The target here is an ArsR family transcriptional regulator from Falsibacillus albus, and the sequence shown may be only one domain of it. Proteins of this family are typically small DNA-binding repressors, many of which respond to metal ions.

Target sequence: MDKIFKALADKTRRQLLDRLYQQNGQTLNELCGHLEMSRQAVTKHLYLLEEAGLIIVEWKGRTKVHYLNAEPIAQIYDRWLSKYDQHRVAVLQELKSSLEGEKDE

The binder is a nanobody (VHH), numbered sequentially along the chain shown. Every structure discussed is a model, and every binding outcome is a prediction computed from such models, not a measurement.

Starting binder: QVQLVESGGGLVQAGGSLRLSCTASGRTSSILLMAWFRQAPGKEREFLATVFWKNGNAYYMDSVKGRFTISRDKGKNTVYLQMDSLKPEDTAVYYCTALLIASLARLYWGQGTQVTVSS

Predicted complex (target, then binder):
């Protein structure tokens, strides 16, 4: 949790997560196109987000694509909100779907 | 910062209805879900229902399913809890909460609104 909280403290990293929430599965170039920052600066922020477990990286051919990681967010949901014993799986699946969007069209 | 303000609580007789509202203000750009909790005196805070912001899908605890309906108005950043067939056991302070992508480390909570159901 402390690593996640530290990663979320930076405004740019929060903006990157917002971008991925609106449109999941973006390349470095696509993410950079919305920021007034160097590619090196954005890469460092993405690394910190990946290190905190907040994003997942996949290779599509020779291109690195960045996705929200629903797992730590689902754990936050579990920790802060009451569990639905009979509905927990469905609620967590809905949360994951909401965060991942259409990852592989 | 996000602020949540509940309204619509009050005194109602058993079998009656109330509609609670909760409006989110401030930095609200990426709401994932909003939910309702309640806390009766001497009891732990109890989850009731949640609604997912993008698609409006809702999930309910069995104790309130069929009696309570959660809904949202995305344009007003407002979640509602329609409470029908109220029972004295529903007497509690009702809280709304929100989970936002930009503030995952923290649930935001309202101040609560009192609901009292008399027999």
């Amino acid at each position: 949790m402390d690593k996640i909280f530290k990663a979320l403290a930076d405004k740019t990293r929060r903006q990157l997560l917002d971008r991925l929430y609106q449109q999941n599965g973006q390349t470095l170039n696509e993410l950079c196109g919305h920021l007034e920052m160097s590619r090196q600066a954005v890469t460092k922020h993405l690394y910190l987000l990946e290190e905190a477990g907040l994003i997942i990286v996949e290779w599509k051919g020779r291109t690195k694509v960045h996705y929200l990681n629903a797992e730590p967010i689902a754990q936050i949901y579990d920790r802060w909100l009451s569990k639905y014993d009979q509905h927990r799986v469905a609620v967590l699946q809905e949360l994951k779907s909401s965060l991942e969007g259409e990852k592989d069209e | 910062q996000v602020q949540l303000v509940e309204s619509g609580g009050g005194l109602v007789q058993a079998g009656g209805s109330l509609r609670l509202s909760c409006t989110a203000s401030g930095r609200t750009s990426s709401i994932l879900l909003m939910a309702w909790f309640r806390q009766a005196p001497g009891k732990e805070r109890e989850f009731l229902a949640t609604v997912f912001w993008k698609n409006g899908n809702a999930y309910y605890m069995d104790s309130v399913k069929g009696r309570f309906t959660i809904s949202r108005d995305k344009g007003k950043n407002t979640v509602y809890l329609q409470m029908d067939s109220l029972k004295p056991e529903d007497t509690a302070v009702y809280y709304c909460t929100a989970l936002l992508i930009a503030s995952l480390a923290r649930l935001y909570w309202g101040q609560g609104t009192q609901v009292t159901v008399s027999s």

The site is mostly helical. One part comes from early in the target's chain (Phe5, Leu8, Arg14, Leu17, Asp18, Tyr21, Gln22), and the other from later on (Ile73, Ile76, Tyr77, Trp80, Leu81, then Ala90 through Leu99), with a loop around Tyr84 to His87. It is largely greasy and aromatic, with charges at Arg14, Asp18 and Glu94. In the starting model, CDR1 and CDR3 cover much of the greasy surface, while CDR2 lies along the later helix near Glu94 and reaches Tyr21 through Lys54.

The first variant is Ile31Leu, in CDR1, and it is predicted to bind about as well as the start, which stays the running best. Ile31 holds the target's Tyr21 through a backbone hydrogen bond, and Leu31 keeps it. The likely reason for the tie is that the side chain, similar in size and greasiness, isn't what makes the contact. A few new contacts appear elsewhere, such as binder Thr50 against target Val91, without a predicted gain.

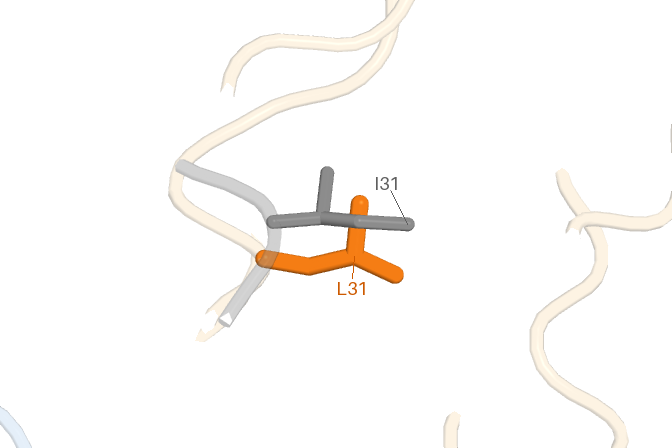
Ile31Leu in close-up, with the old side chain gray, the new one orange and target residues to be shown in blue, though none is close enough to be drawn here. Each close-up shows one of several predicted models, with close polar atoms joined by dashes; the discussion ignores those that don't recur across predictions.

Lys54Ser + Ile101Ala + Leu107Val trims one CDR2 and two CDR3 side chains at once. This variant is a poorer predicted binder, so the running best is unchanged. Before the changes, Lys54 hydrogen-bonds to the backbone of Tyr21 and lies against its ring, Ile101 sits on Asp18 and Tyr21, and Leu107 covers Trp80. The variant's model is too uncertain to show what replaces those contacts. All three new side chains are smaller, so lost contact surface is a reasonable guess, but nothing here says which change matters most.

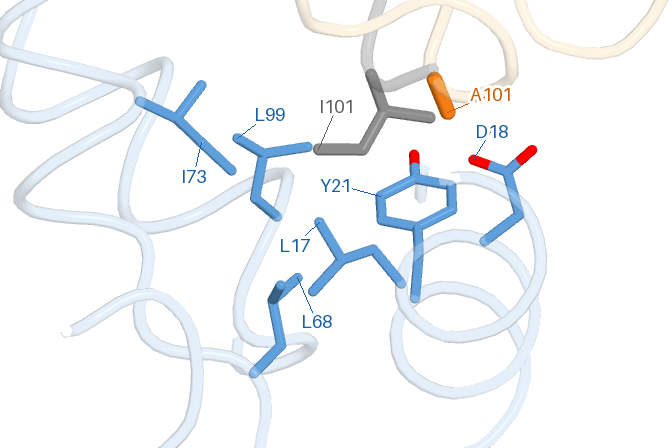
Ile101Ala in close-up, with target residues including Leu17, Asp18, Tyr21 and Ile73.

Leu104Ile, in CDR3, comes out level with the running best, which stays as it is. Leu104 sits on the target's Ile73 and Ile76, and Ile104 keeps both while also touching Leu8. The two side chains are equally greasy and the same size, which probably explains why the swap is neutral.

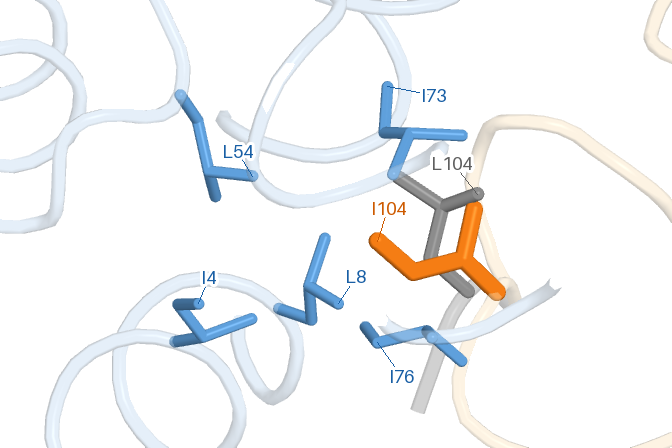
Leu104Ile in close-up, with target residues Ile4, Leu8, Leu54, Ile73 and Ile76.

With Leu33Tyr, in CDR1, the variant is a poorer predicted binder and is not carried forward. Leu33 rests against the target's Tyr77. The model gives no reliable placement for Tyr33, so its contacts can't be read. Tyrosine is bulkier and more polar than leucine, and this spot may not have room for it.

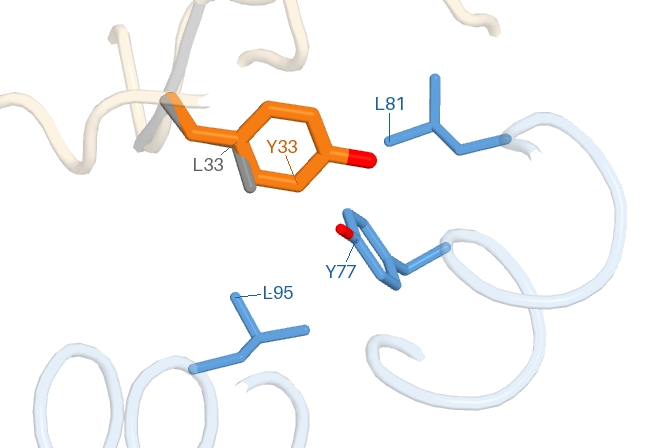
Leu33Tyr laid onto the earlier design's pose, with target residues Tyr77, Leu81 and Leu95.

Asn55Tyr + Tyr59Glu changes two CDR2 positions, and the pair makes a poorer predicted binder; the running best stands. Both original side chains hydrogen-bond to the target's Glu94, and Tyr59 also covers Ala90 and Val91. The new pose is not dependable. One plausible problem is charge, since Glu59 would put a second acid near Glu94, but the pair doesn't separate the two changes.

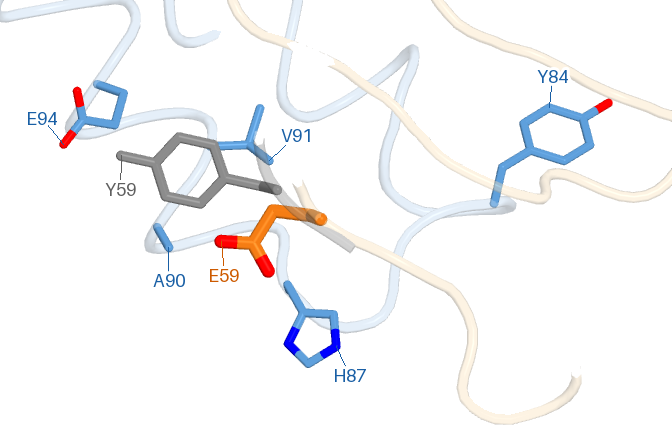
Tyr59Glu in close-up, with target residues Tyr84, His87, Ala90, Val91 and Glu94.

Phe52Tyr + Tyr59Leu, also in CDR2, is a better predicted binder and becomes the running best. Phe52 lies on Val91, Glu94 and Leu95; Tyr52 keeps the last two and trades Val91 for Ser98. Leu59 still covers Ala90, Val91 and Glu94 but gives up the hydrogen bond to Glu94. Tyr52's hydroxyl may suit the more polar surroundings near Ser98, though this variant alone can't divide the credit between the two changes.

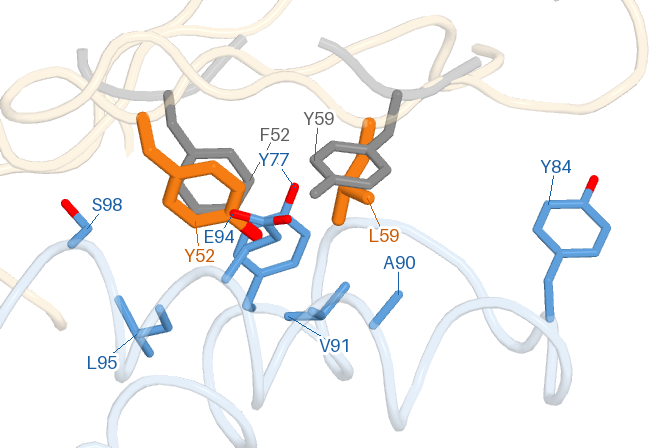
Phe52Tyr and Tyr59Leu in close-up, with target residues including Val91, Glu94, Leu95 and Ser98.

Tyr52Phe puts the original residue back at 52 while keeping Leu59. The result is a poorer predicted binder, and Tyr52 stays. Phe52 regains Val91 and loses Ser98. Since the two side chains differ only by the hydroxyl, that group appears to be worth having here.

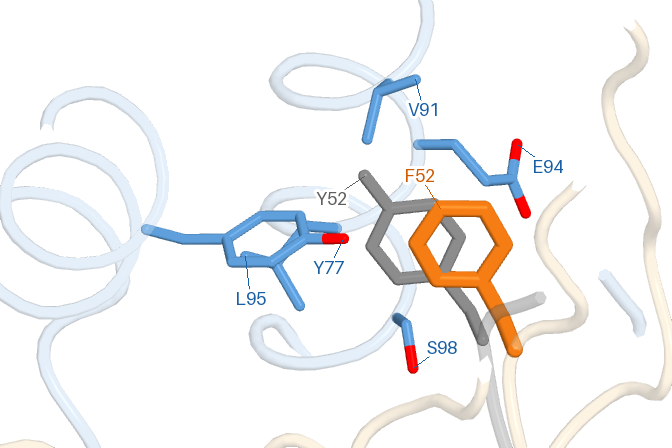
Tyr52Phe in close-up, with target residues Tyr77, Val91, Glu94, Leu95 and Ser98.

Lys54Arg + Ile101Met + Ser103Asp combines one CDR2 change with two in CDR3. It is a better predicted binder, and all three changes are carried forward in the new running best. Arg54 does what Lys54 did, hydrogen-bonding to the backbone of Tyr21 and lying on its ring. Met101 stays in the pocket of Leu17, Tyr21, Leu68 and Ile73. Asp103, where Ser103 had no steady contact, now comes just within reach of the target's Arg14, and that pairing of opposite charges might help a little. The three arrive together, so none can claim the gain.

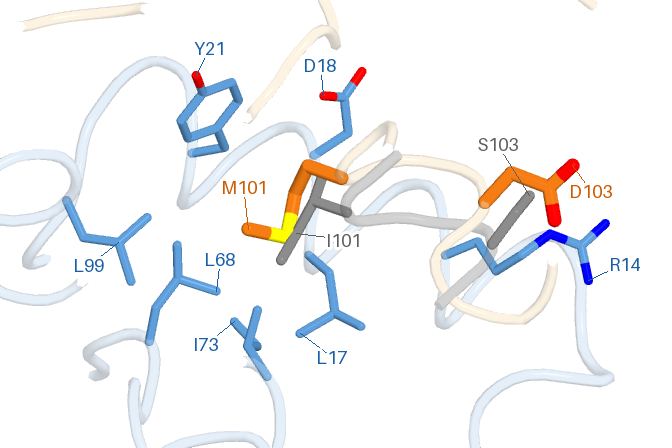
Ile101Met and Ser103Asp in close-up, with target residues including Arg14, Leu17, Tyr21, Leu68 and Ile73.

Tyr52His returns to position 52, and the variant is a far poorer predicted binder, so it is dropped. His52 still touches Glu94 and Leu95, just as Tyr52 does, so the listed contacts don't explain the size of the fall. Histidine's ring is smaller and more polar, which may fill this spot less well.

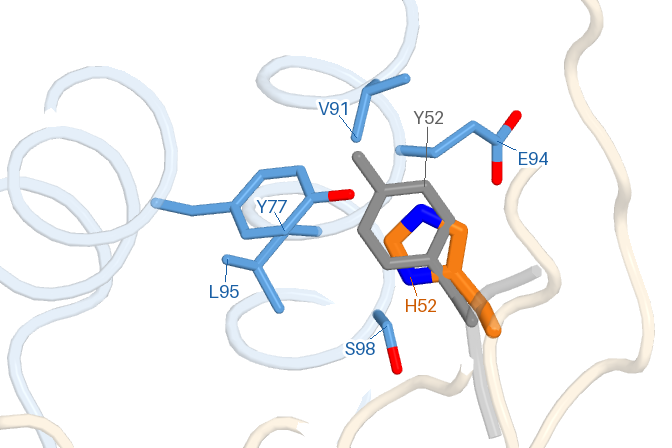
Tyr52His in close-up, with target residues Tyr77, Val91, Glu94, Leu95 and Ser98.

Arg54Ser + Asn57Lys + Arg106Glu is a far poorer predicted binder, and the running best holds. Ser54 loses Tyr21 and hydrogen-bonds to the backbone of Ser98 instead. Lys57 forms a salt bridge with Glu94 where Asn57 made a hydrogen bond, while residue 106 only grazes Trp80 before and after. The new salt bridge evidently doesn't rescue the variant; losing the long side chain on Tyr21 may be part of the cost, but the changes aren't separated.

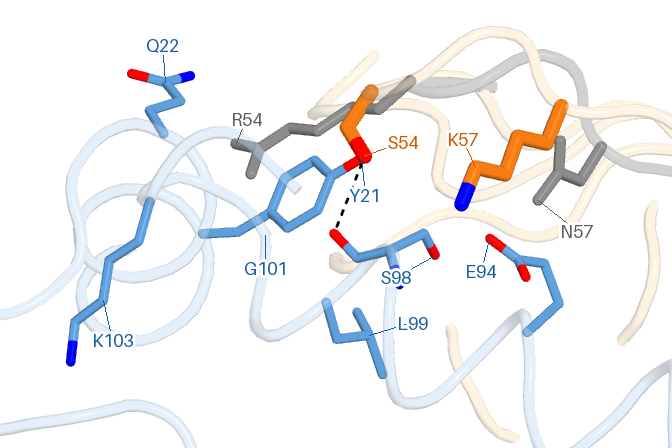
Arg54Ser and Asn57Lys in close-up, with target residues including Tyr21, Glu94, Ser98 and Leu99.

Asn55Leu, in CDR2, gives a far poorer predicted binder and is left behind. In the running best, Asn55 lies against the target's Ser98. Leu55 has no trustworthy pose. A purely greasy side chain probably fits badly among the polar and charged residues nearby.

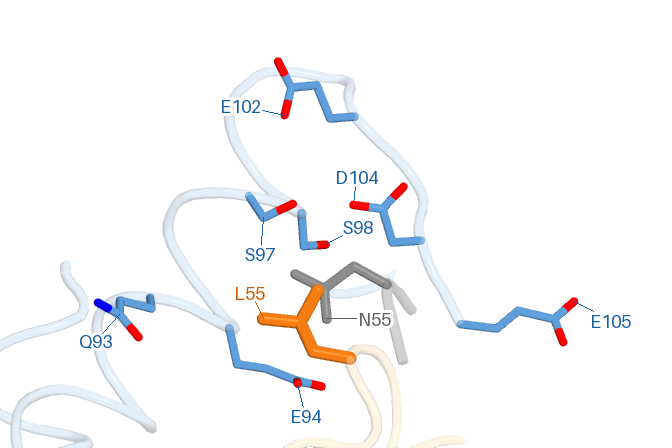
Asn55Leu in close-up, with target residues including Glu94, Ser97, Ser98 and Glu102.

Tyr52Asn is another far poorer predicted binder, so Tyr52 remains. Asn52 actually gains hydrogen bonds to Glu94, to both its side chain and its backbone, but no longer touches Leu95. Those bonds don't appear to make up for the lost aromatic ring. Thr50 also lets go of the target's Tyr77.

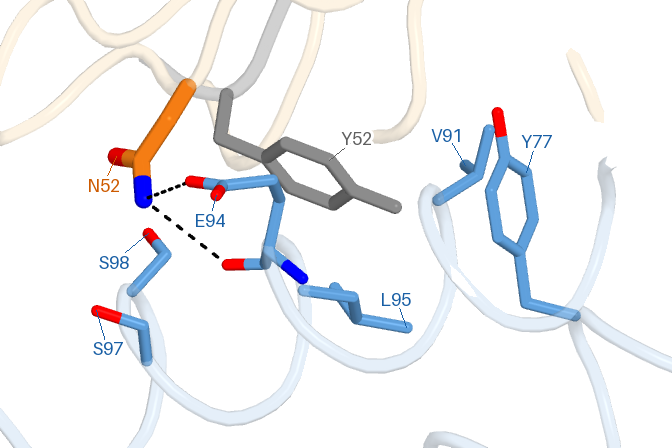
Tyr52Asn in close-up, with target residues including Val91, Glu94, Leu95 and Ser98.

Arg54Gly tests position 54 alone, and it is a poorer predicted binder; Arg54 is kept. Gly54 makes a backbone hydrogen bond to Ser98, but with no side chain it can't cover Tyr21 or bond to that residue's backbone. That loss is the likeliest reason.

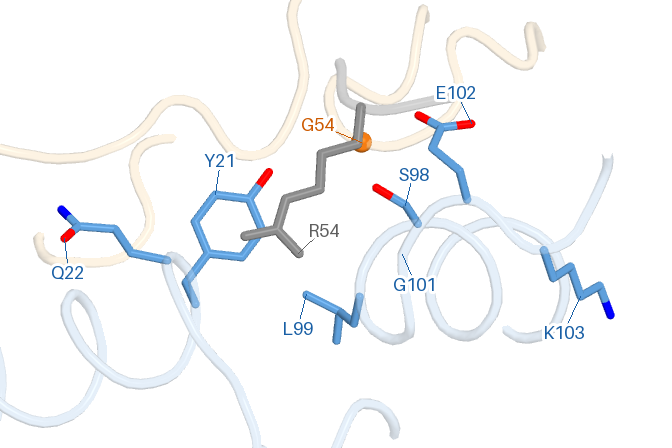
Arg54Gly in close-up, with target residues including Tyr21, Ser98, Leu99 and Gly101.

Leu99Arg + Leu107Phe, both in CDR3, makes a far poorer predicted binder, and neither change is kept. Leu99 sits on the target's Tyr77 and Leu107 on Trp80. The model places neither replacement with confidence. A charged arginine in a greasy contact is an obvious suspect, but the effect of Phe107 remains unknown.

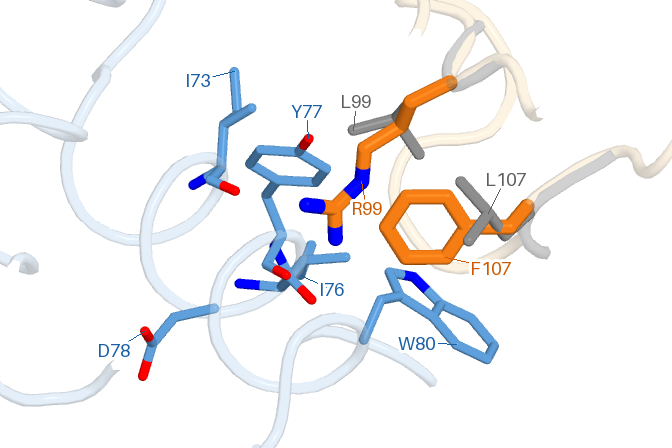
Leu107Phe and Leu99Arg laid onto the earlier design's pose, with target residues Ile73, Ile76, Tyr77, Asp78 and Trp80.

Asn55Tyr, this time on its own, is a better predicted binder and becomes the running best. Tyr55 keeps Ser98 and extends to Gly101, and nearby Asn57 now hydrogen-bonds to the backbone of Glu94. Tyrosine offers more surface than asparagine yet keeps a polar group, which may be why it succeeds where leucine fails.

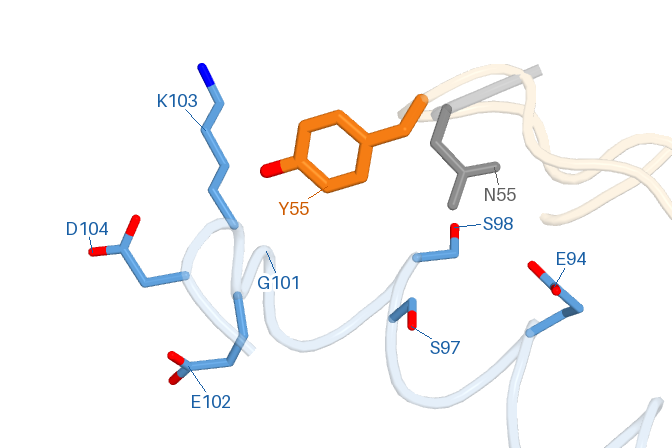
Asn55Tyr in close-up, with target residues including Glu94, Ser98, Gly101 and Lys103.

Ser29Thr + Leu32Ile + Leu107Asp is a far poorer predicted binder, and the running best stays put. Thr29 keeps the backbone hydrogen bond to Gln22, and Ile32 stays on Tyr21 while exchanging Leu95 for Leu99. Asp107 swaps greasy contact with Trp80 for a hydrogen bond. The salt bridge from the binder's Arg27 to Asp18 also disappears. An acid in place of leucine against Trp80 is the most suspicious change, though not a proven culprit.

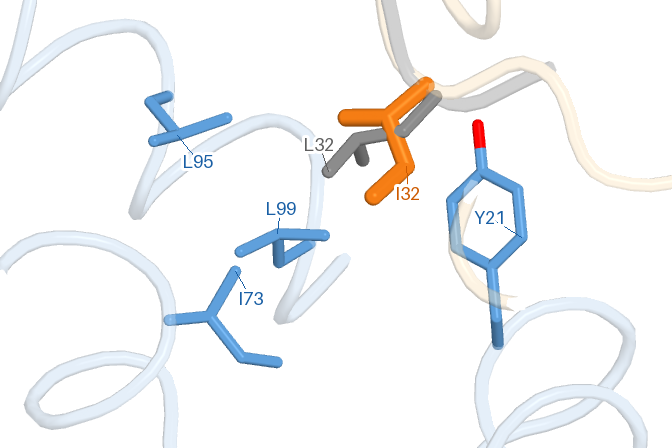
Leu32Ile in close-up, with target residues Tyr21, Ile73, Leu95 and Leu99.

The overall best is therefore the design carrying Phe52Tyr, Lys54Arg, Asn55Tyr, Tyr59Leu, Ile101Met and Ser103Asp, a far better predicted binder than the start, with a confidently modelled interface.

Final binder: QVQLVESGGGLVQAGGSLRLSCTASGRTSSILLMAWFRQAPGKEREFLATVYWRYGNALYMDSVKGRFTISRDKGKNTVYLQMDSLKPEDTAVYYCTALLMADLARLYWGQGTQVTVSS

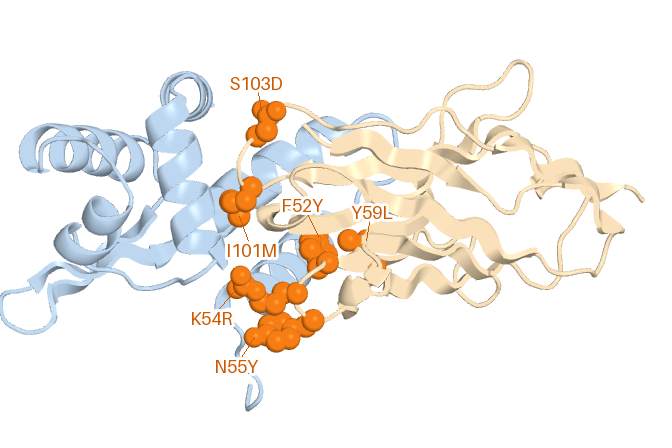
The whole final complex, with the target pale blue, the binder pale orange and the side chains that differ from the start as orange spheres.

So what do the predictions favor against this target? CDR2 has the clearest lessons. Position 52 wants tyrosine: losing the hydroxyl hurts, and histidine or asparagine hurts far more. Position 54 wants a long basic side chain that covers Tyr21; glycine alone is poorer, while arginine's edge over lysine is untested in isolation. Position 55, by Ser98 and Gly101, favors tyrosine over asparagine and rejects leucine. At 59, leucine is in the best design and glutamate in a poorer one, but both came with other changes.

In CDR3, greasy side chains at 99, 101, 104 and 107 cover Tyr77, the Leu17 to Ile73 pocket, Ile73 with Ile76, and Trp80. Leucine and isoleucine are interchangeable at 104. Trimming 101, or putting charge at 99 or 107, appears only in poorer combinations, so avoid these on suspicion rather than proof. In CDR1, keep leucine at 33 against Tyr77; position 31 tolerates leucine or isoleucine because its backbone does the work. Above all, don't count on an added polar bond to Glu94 to pay for lost contact elsewhere: Asn52 and Lys57 both make one, and both sit in far poorer predicted binders.